# Substitutions in a minibinder against an HscB homolog

The target is the co-chaperone protein HscB homolog from Gammaproteobacteria.

Target sequence: MNLDGNFFELFDIPVSWQVSLKDIKNKQRSLQQQFHPDLFANCSNNEKRLAVERAAKINEAYRALSSPLSRAKHLLSIYGHDTNNENFVSSDTAFLMEQIEYREALDGLSNSPDPDHELERLRGKVELAYQELQKQFGDFLSTNHTNDALKTFSKMQFFSKLLDQVCLTEQKLEDL

Starting binder sequence: SRETFISAFRRLIPLAKNLDDPGKRKAALASSRFHAKALETGDLGGQTDEDFIKAITYYLLNN

Predicted starting complex, target first:
């Protein structure tokens, strides 16, 4: 297992936007079985510490590759882009206004005659938009338009969080 | 423009007031001294477009 490489290398899979979540889960399970810290319980304290670090790295790689947003962030990092700057959508006023409009629609569900139906309509719009951004990200990355991929990643961050808010709103309505 | 971002920030204020946790509501809008003062006074003067963009981005990515 290569601990010095990226997470795709750690799992011995191609560096790619397109992944099989089944294969990633199987790789995690296989590596955990091979390197589980309990297998080193009778080793030196240094070997036990390294075993814990390795197990943590496997889990970190699984989390990073399994989610679209974290996978995209890791791919951009591999290509040398810093994704920690939250300001790179600052020139897109219309996009920020659209995000606020979605939030206002969620907040206003309590005034809807059929909140469950309106929530599912909003969920569908948000999920479709997020899926479209994911497709755009893959296309820009595969055609070496990495600056456009970075801008798309920024938009994905907003939609991922918006989808979290949709899910939280659904839970609130179900608890009533 | 600054007026557009001011308008966007003002629309966040009622959304933030509807968060379930009072500490979360304060943190969502008061990511800086500017935001805390704006909540108390309603005065959004003296800030740049970048300040408003940062505040809007912070709110939308953390709430």
């Amino acid at each position: 297992m290569n601990l010095d490489g990226n997470f795709f290398e750690l799992f011995d899979i191609p560096v790619s936007w397109q992944v099989s979540l089944k294969d990633i889960k199987n790789k995690q399970r296989s590596l955990q079985q091979q390197f589980h810290p309990d297998l080193f319980a009778n080793c030196s304290n240094n070997e036990k510490r390294l075993a814990v670090e390795r197990a943590a790295k496997i889990n970190e790689a699984y989390r990073a590759l399994s989610s679209p947003l974290s996978r995209a962030k890791h791919l951009l990092s591999i290509y040398g882009h810093d994704t920690n700057n939250e300001n790179f959508v600052s020139s897109d006023t219309a996009f920020l206004m659209e995000q606020i409009e979605y939030r206002e629609a969620l907040d206003g569900l309590s005034n809807s005659p059929d909140p469950d139906h309106e929530l599912e309509r909003l969920r569908g719009k948000v999920e479709l938009a997020y899926q479209e951004l994911q497709k755009q990200f893959g296309d820009f990355l595969s055609t070496n338009h990495t600056n456009d991929a970075l801008k798309t990643f920024s938009k994905m961050q907003f939609f991922s969080k918006l989808l979290d808010q949709v899910c939280l709103t659904e839970q609130k309505l179900e608890d009533l | 423009s600054r007026e557009t971002f001011i308008s966007a920030f003002r629309r966040l204020i009622p959304l933030a007031k509807n968060l379930d946790d009072p500490g979360k509501r304060k943190a969502a809008l008061a990511s800086s001294r500017f935001h805390a003062k704006a909540l108390e006074t309603g005065d959004l003067g003296g800030q740049t477009d970048e300040d408003f963009i940062k505040a809007i981005t912070y709110y939308l990515l953390n709430n």

Every structure and change in binding described here is predicted by computation, not measured.

## 1. L15R

Binder L15, in helix 1, lies against target R103, E104 and D107. The L15R substitution decreases the binder's predicted affinity for the target.

The arginine finds no lasting partner. Binder R11 also leaves target I100, N18 loses its hydrogen bond to target D107, and D20 loses its salt bridge to target K172. Although this patch is charged, leucine probably suits it by covering the carbon portions of its side chains.

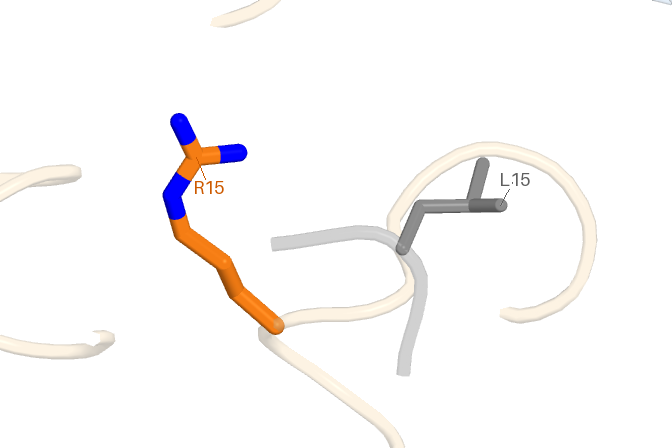
L15R, with the old binder laid onto the new pose; close-ups show the old side chain in gray, the new in orange and any target residues in blue. Only one of the repeated predictions is pictured each time, with dashes for its possible hydrogen bonds; the text counts only contacts that most of the models share.

## 2. E50P

Consider E50P, which replaces a glutamate in binder helix 3 that has no regular contact with the target. It greatly hurts predicted binding.

The design cannot be placed reliably on the target. Proline restricts the backbone and lacks an amide hydrogen, so it may disturb a helix that supplies much of the interface.

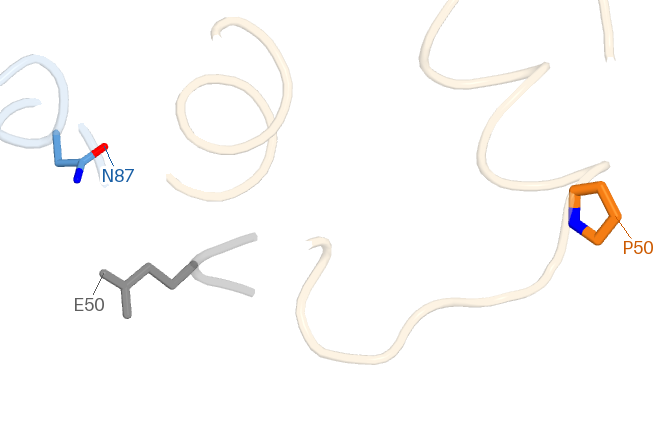
E50P, laid onto the parent's pose, with target N87.

## 3. T4K

Binder T4, early in helix 1, touches target T93. Carrying T4K, the binder is predicted to bind far worse than the parent sequence.

The lysine reaches target M97 instead. Binder A8 and I56 meet target I100 as R11 leaves it, and binder L15 parts from target R103 and E104. A positive side chain here may reseat helix 1, at the cost of contacts farther along it.

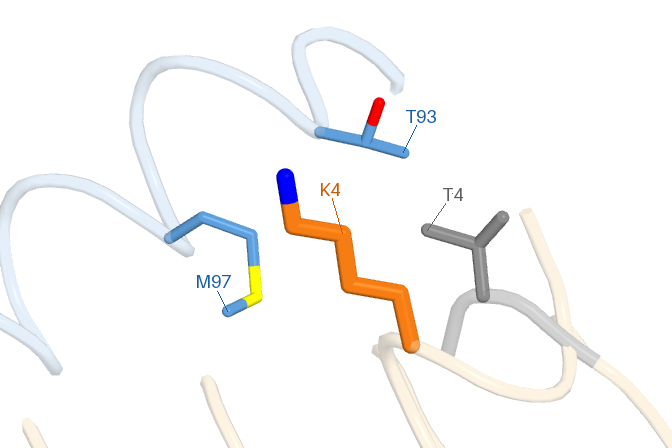
T4K with target T93 and M97.

## 4. L15Q

L15Q puts a neutral amide in place of the binder leucine that spans target R103, E104 and D107. Relative to the parent sequence, modelled binding moves sharply downward.

Glutamine retains only D107. As with arginine, the binder's hydrogen bond to target D107 and salt bridge to K172 disappear. Both results suggest that a nonpolar side chain at position 15 helps align the neighboring polar pairs.

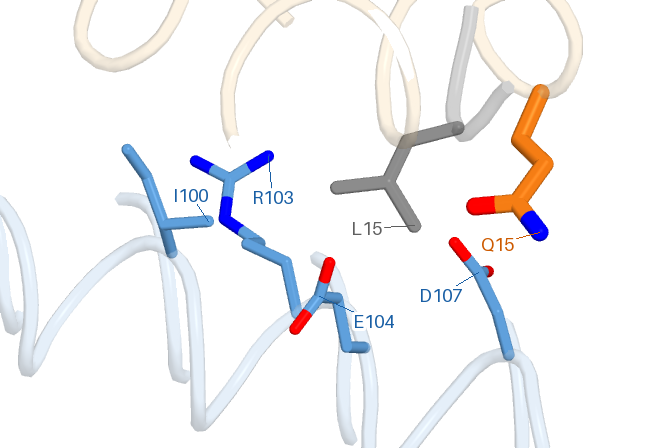
L15Q with target I100, R103, E104 and D107.

## 5. L12A

Binder L12, in helix 1, rests against target I100. The model suggests that L12A leaves affinity far lower than before.

No dependable bound arrangement emerges. Alanine's methyl group is probably too short to replace leucine's hydrophobic contact.

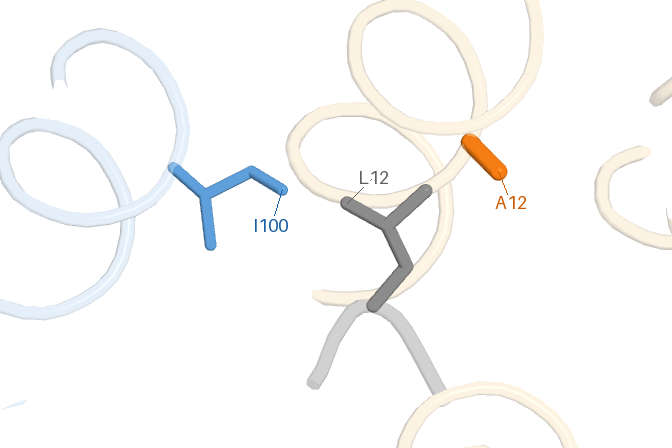
L12A, laid onto the parent's pose, with target I100.

## 6. L12F

L12F introduces an aromatic ring where the same binder leucine meets target I100. This substitution greatly decreases predicted affinity.

The binder's placement is again uncertain. Hydrophobicity alone seems insufficient, since a broad, rigid ring may not fit a space suited to branched leucine.

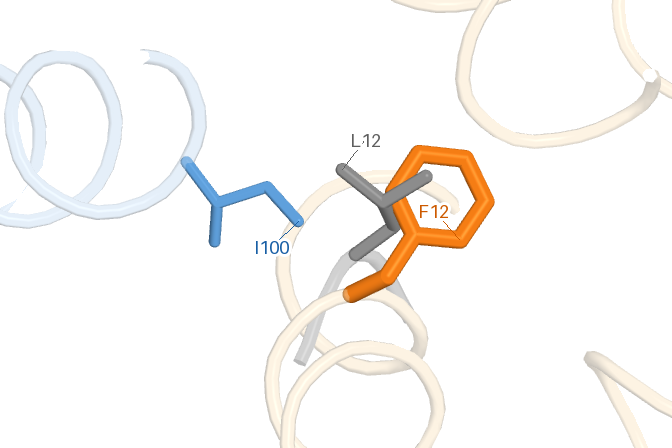
L12F with target I100.

## 7. D20N

Binder D20, in a loop, forms a salt bridge with target K172. Take D20N, which keeps roughly the same shape but removes the charge. It hurts computed binding severely.

The asparagine holds no target residue consistently. Binder R11 also loses target I100, and N18 its hydrogen bond to target D107. The charge pair probably anchors this end of helix 1.

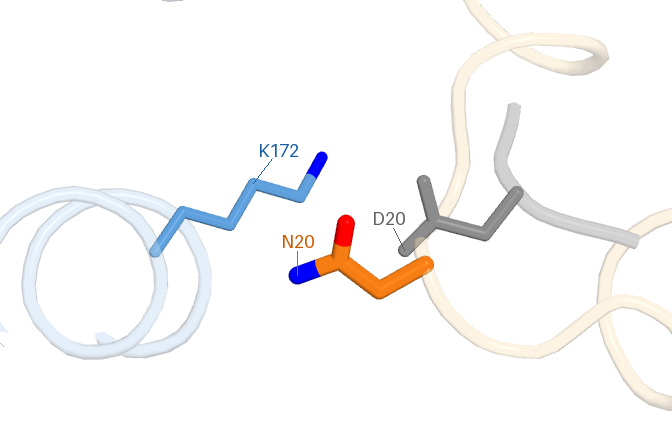
D20N with target K172.

## 8. L12H

L12H exchanges the binder leucine beside target I100 for a polar ring. With histidine here, the binder is expected to bind much worse than the parent sequence.

The model settles on no reliable complex. Taken with alanine and phenylalanine, the result suggests that this site needs both leucine's shape and its nonpolar character.

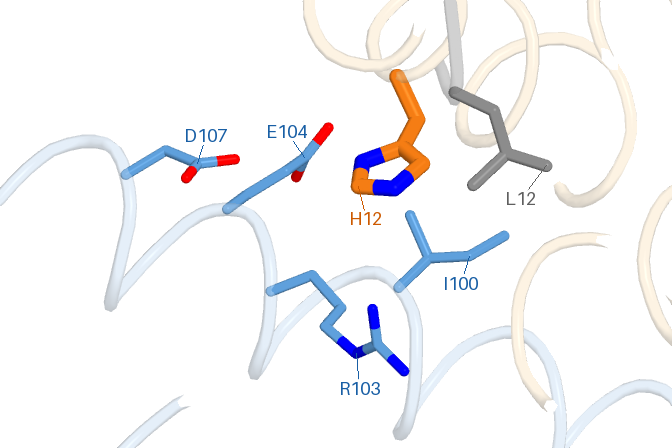
L12H with target I100, R103, E104 and D107.

## 9. T57L

Binder T57, in helix 3, contacts the ring of target F158. After T57L, predicted binding falls steeply relative to the parent sequence.

The bound geometry is too uncertain to assign contacts. Leucine is often a good partner for an aromatic ring, but here it may need more room than threonine leaves.

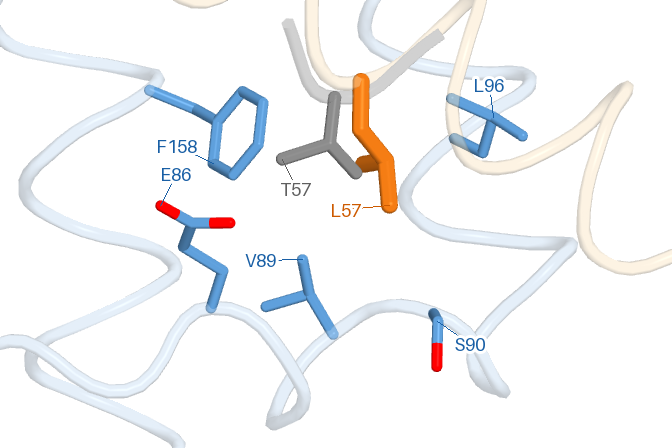
T57L with target E86, V89, S90, L96 and F158.

## 10. N18D

Binder N18, in helix 1, sits against target D107 and hydrogen-bonds to it. The calculation suggests that N18D leaves affinity much lower than before.

Aspartate makes no persistent target contact, while binder R11 loses target I100 and L15 loses target E104. The likely cause is that a hydrogen-bond donor has become a negative charge facing another carboxylate.

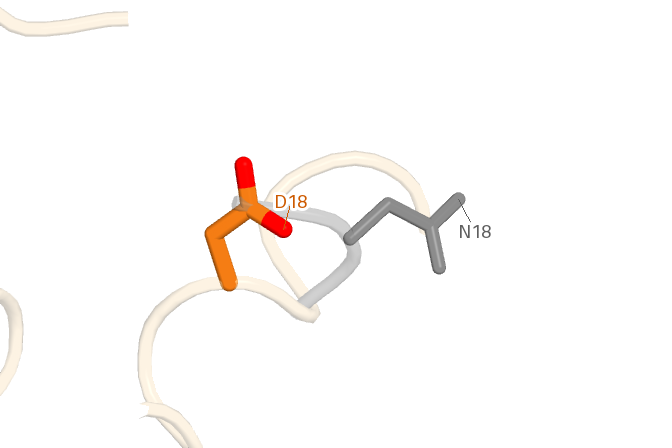
N18D, with the old binder laid onto the new pose.

## 11. Q47L

Binder Q47 lies in a loop and has no sustained contact with the target. The Q47L substitution increases predicted affinity, and this design becomes the parent sequence.

Leucine does not engage the target either, so the contacts do not explain the gain. An effect on the binder's own fold is possible.

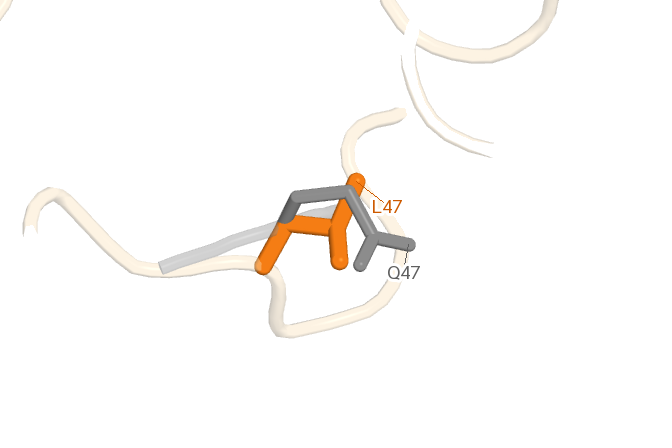
Q47L in the binder.

## 12. R11H

Binder R11, in helix 1, lies along target I100 and E104 and forms a salt bridge with the latter. Consider R11H in the new parent sequence. It is predicted to hurt binding greatly.

No trustworthy placement results. Histidine is shorter and mostly uncharged, so it probably supplies neither arginine's reach nor its charge pairing.

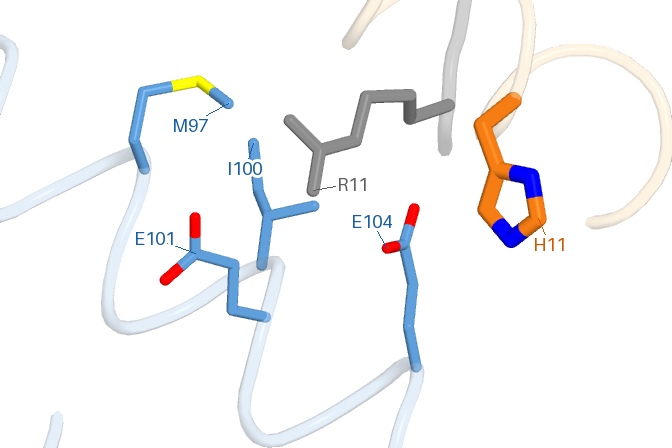
R11H with target M97, I100, E101 and E104.

## 13. A36L

Binder A36, in helix 2, has no stable partner on the target. Carrying A36L, the binder is predicted to bind far better than the parent sequence. The substitution is carried forward alongside Q47L.

L36 also stays out of the interface, but contacts change elsewhere. Binder I53 gains target T93 as T4 gives it up, and binder L60 gains target I100. The larger side chain may fill space within the binder and adjust how helix 3 meets the target.

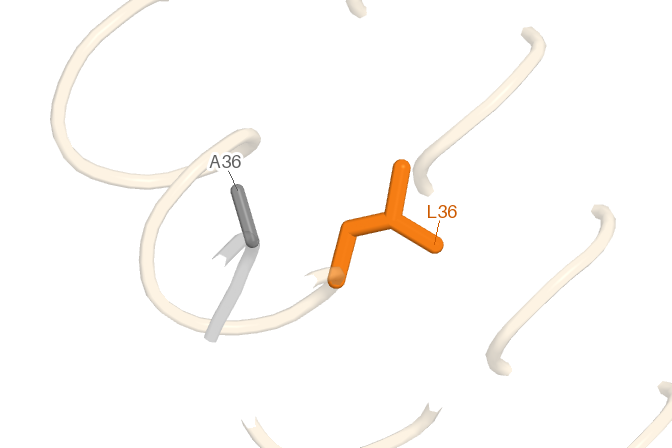
A36L, with the old binder laid onto the new pose.

## 14. N18I

N18I puts a branched hydrocarbon in place of the binder amide that touches and hydrogen-bonds to target D107. Modelled binding drops far below that of the parent sequence.

Isoleucine loses D107. Binder F5 shifts from target T93 to L96, M97 and I100, while binder T4 and R11 leave M97. Neither the aspartate nor the isoleucine side chain can normally donate a hydrogen bond, which points to that bond as asparagine's contribution.

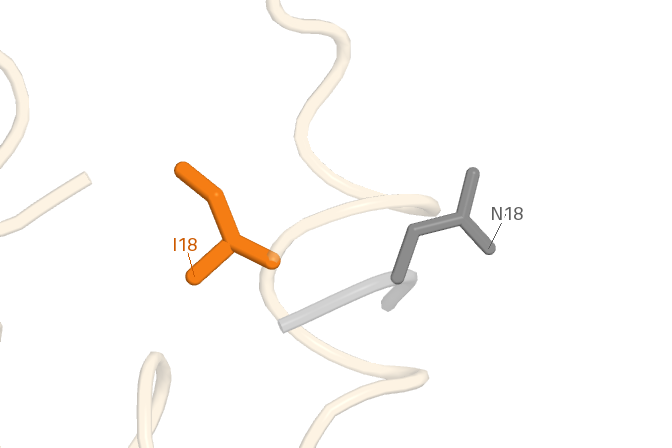
N18I, with the old binder laid onto the new pose.

## 15. I53N

Binder I53, in helix 3, touches target S90 and T93. The model suggests that I53N leaves affinity about where it was, and the parent sequence is retained.

Asparagine hydrogen-bonds to target T93 and contacts L96. Beside these hydroxyl-bearing residues, a polar interaction may compensate for lost nonpolar contact.

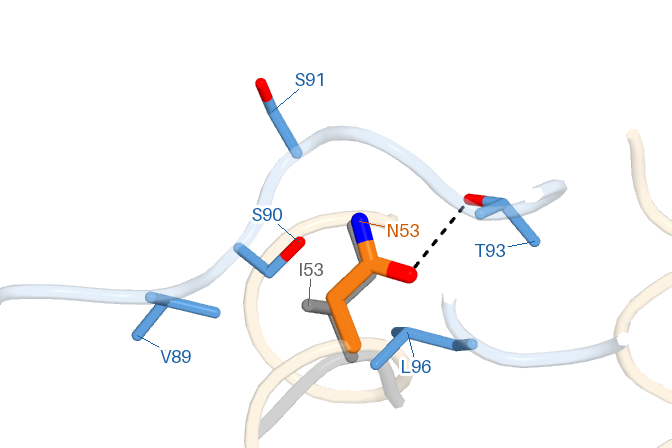
I53N with target V89, S90, S91, T93 and L96.

## 16. T4E

In the parent sequence, binder T4 now touches target M97. The T4E substitution does not appreciably alter predicted affinity and is not kept.

Glutamate contacts target T93, and binder R11 loses target M97. The contrast with lysine may reflect charge more than length, since negative charge generally suits the start of a helix, although the two designs have different parents.

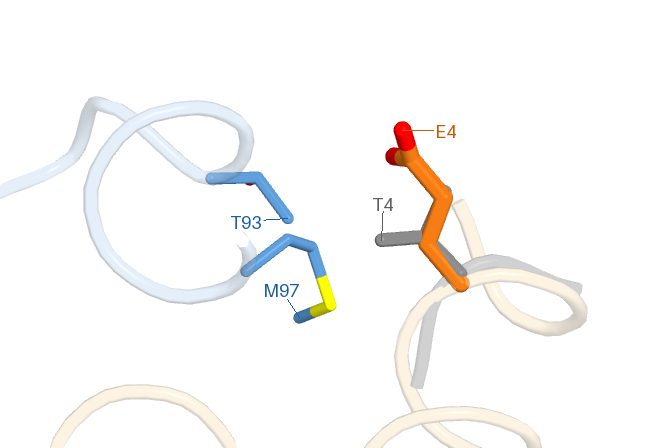
T4E with target T93 and M97.

## What the target wants from a binder

The best design combines Q47L and A36L and is predicted to bind far better than the starting binder, with a confidently modelled interface.

Final binder sequence: SRETFISAFRRLIPLAKNLDDPGKRKAALASSRFHLKALETGDLGGLTDEDFIKAITYYLLNN

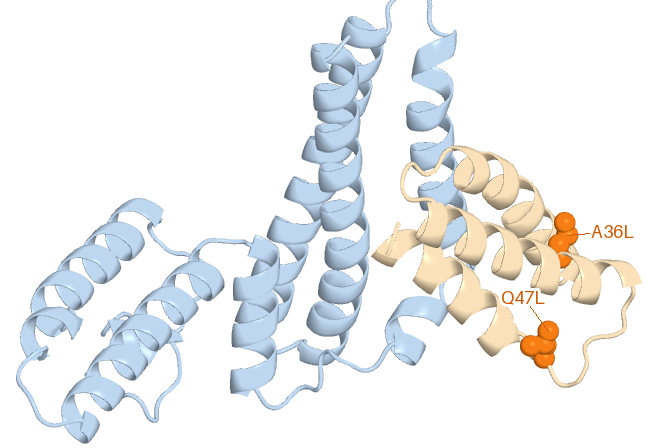
The final complex, with the target pale blue, the binder pale orange and the substituted side chains L36 and L47 as orange spheres.

The predictions favor a nonpolar center bordered by matched polar groups. In binder helix 1, this means leucine at 12 against target I100, and leucine at 15 across target R103, E104 and D107. Around them, the binder does best with arginine at 11 for target E104, a hydrogen-bond donor at 18 for D107, and a negative charge at 20 for K172.

Binder helix 3 supplies the other side of the interface, where compact T57 is preferred to leucine against target F158. Binder I56, L60 and L61 cover the target surface around L96 and F158, and the backbone at binder positions 60 and 63 hydrogen-bonds to target R103, though these positions are untested. Binder position 53 tolerates asparagine, and position 4 tolerates glutamate.

The predictions disfavor resizing L12, making L15 polar, breaking the polar pairs, and placing lysine at 4 or proline at 50. Both predicted gains come from leucines outside the interface, at 36 and 47, which suggests preserving the contact residues while improving the structure that supports them.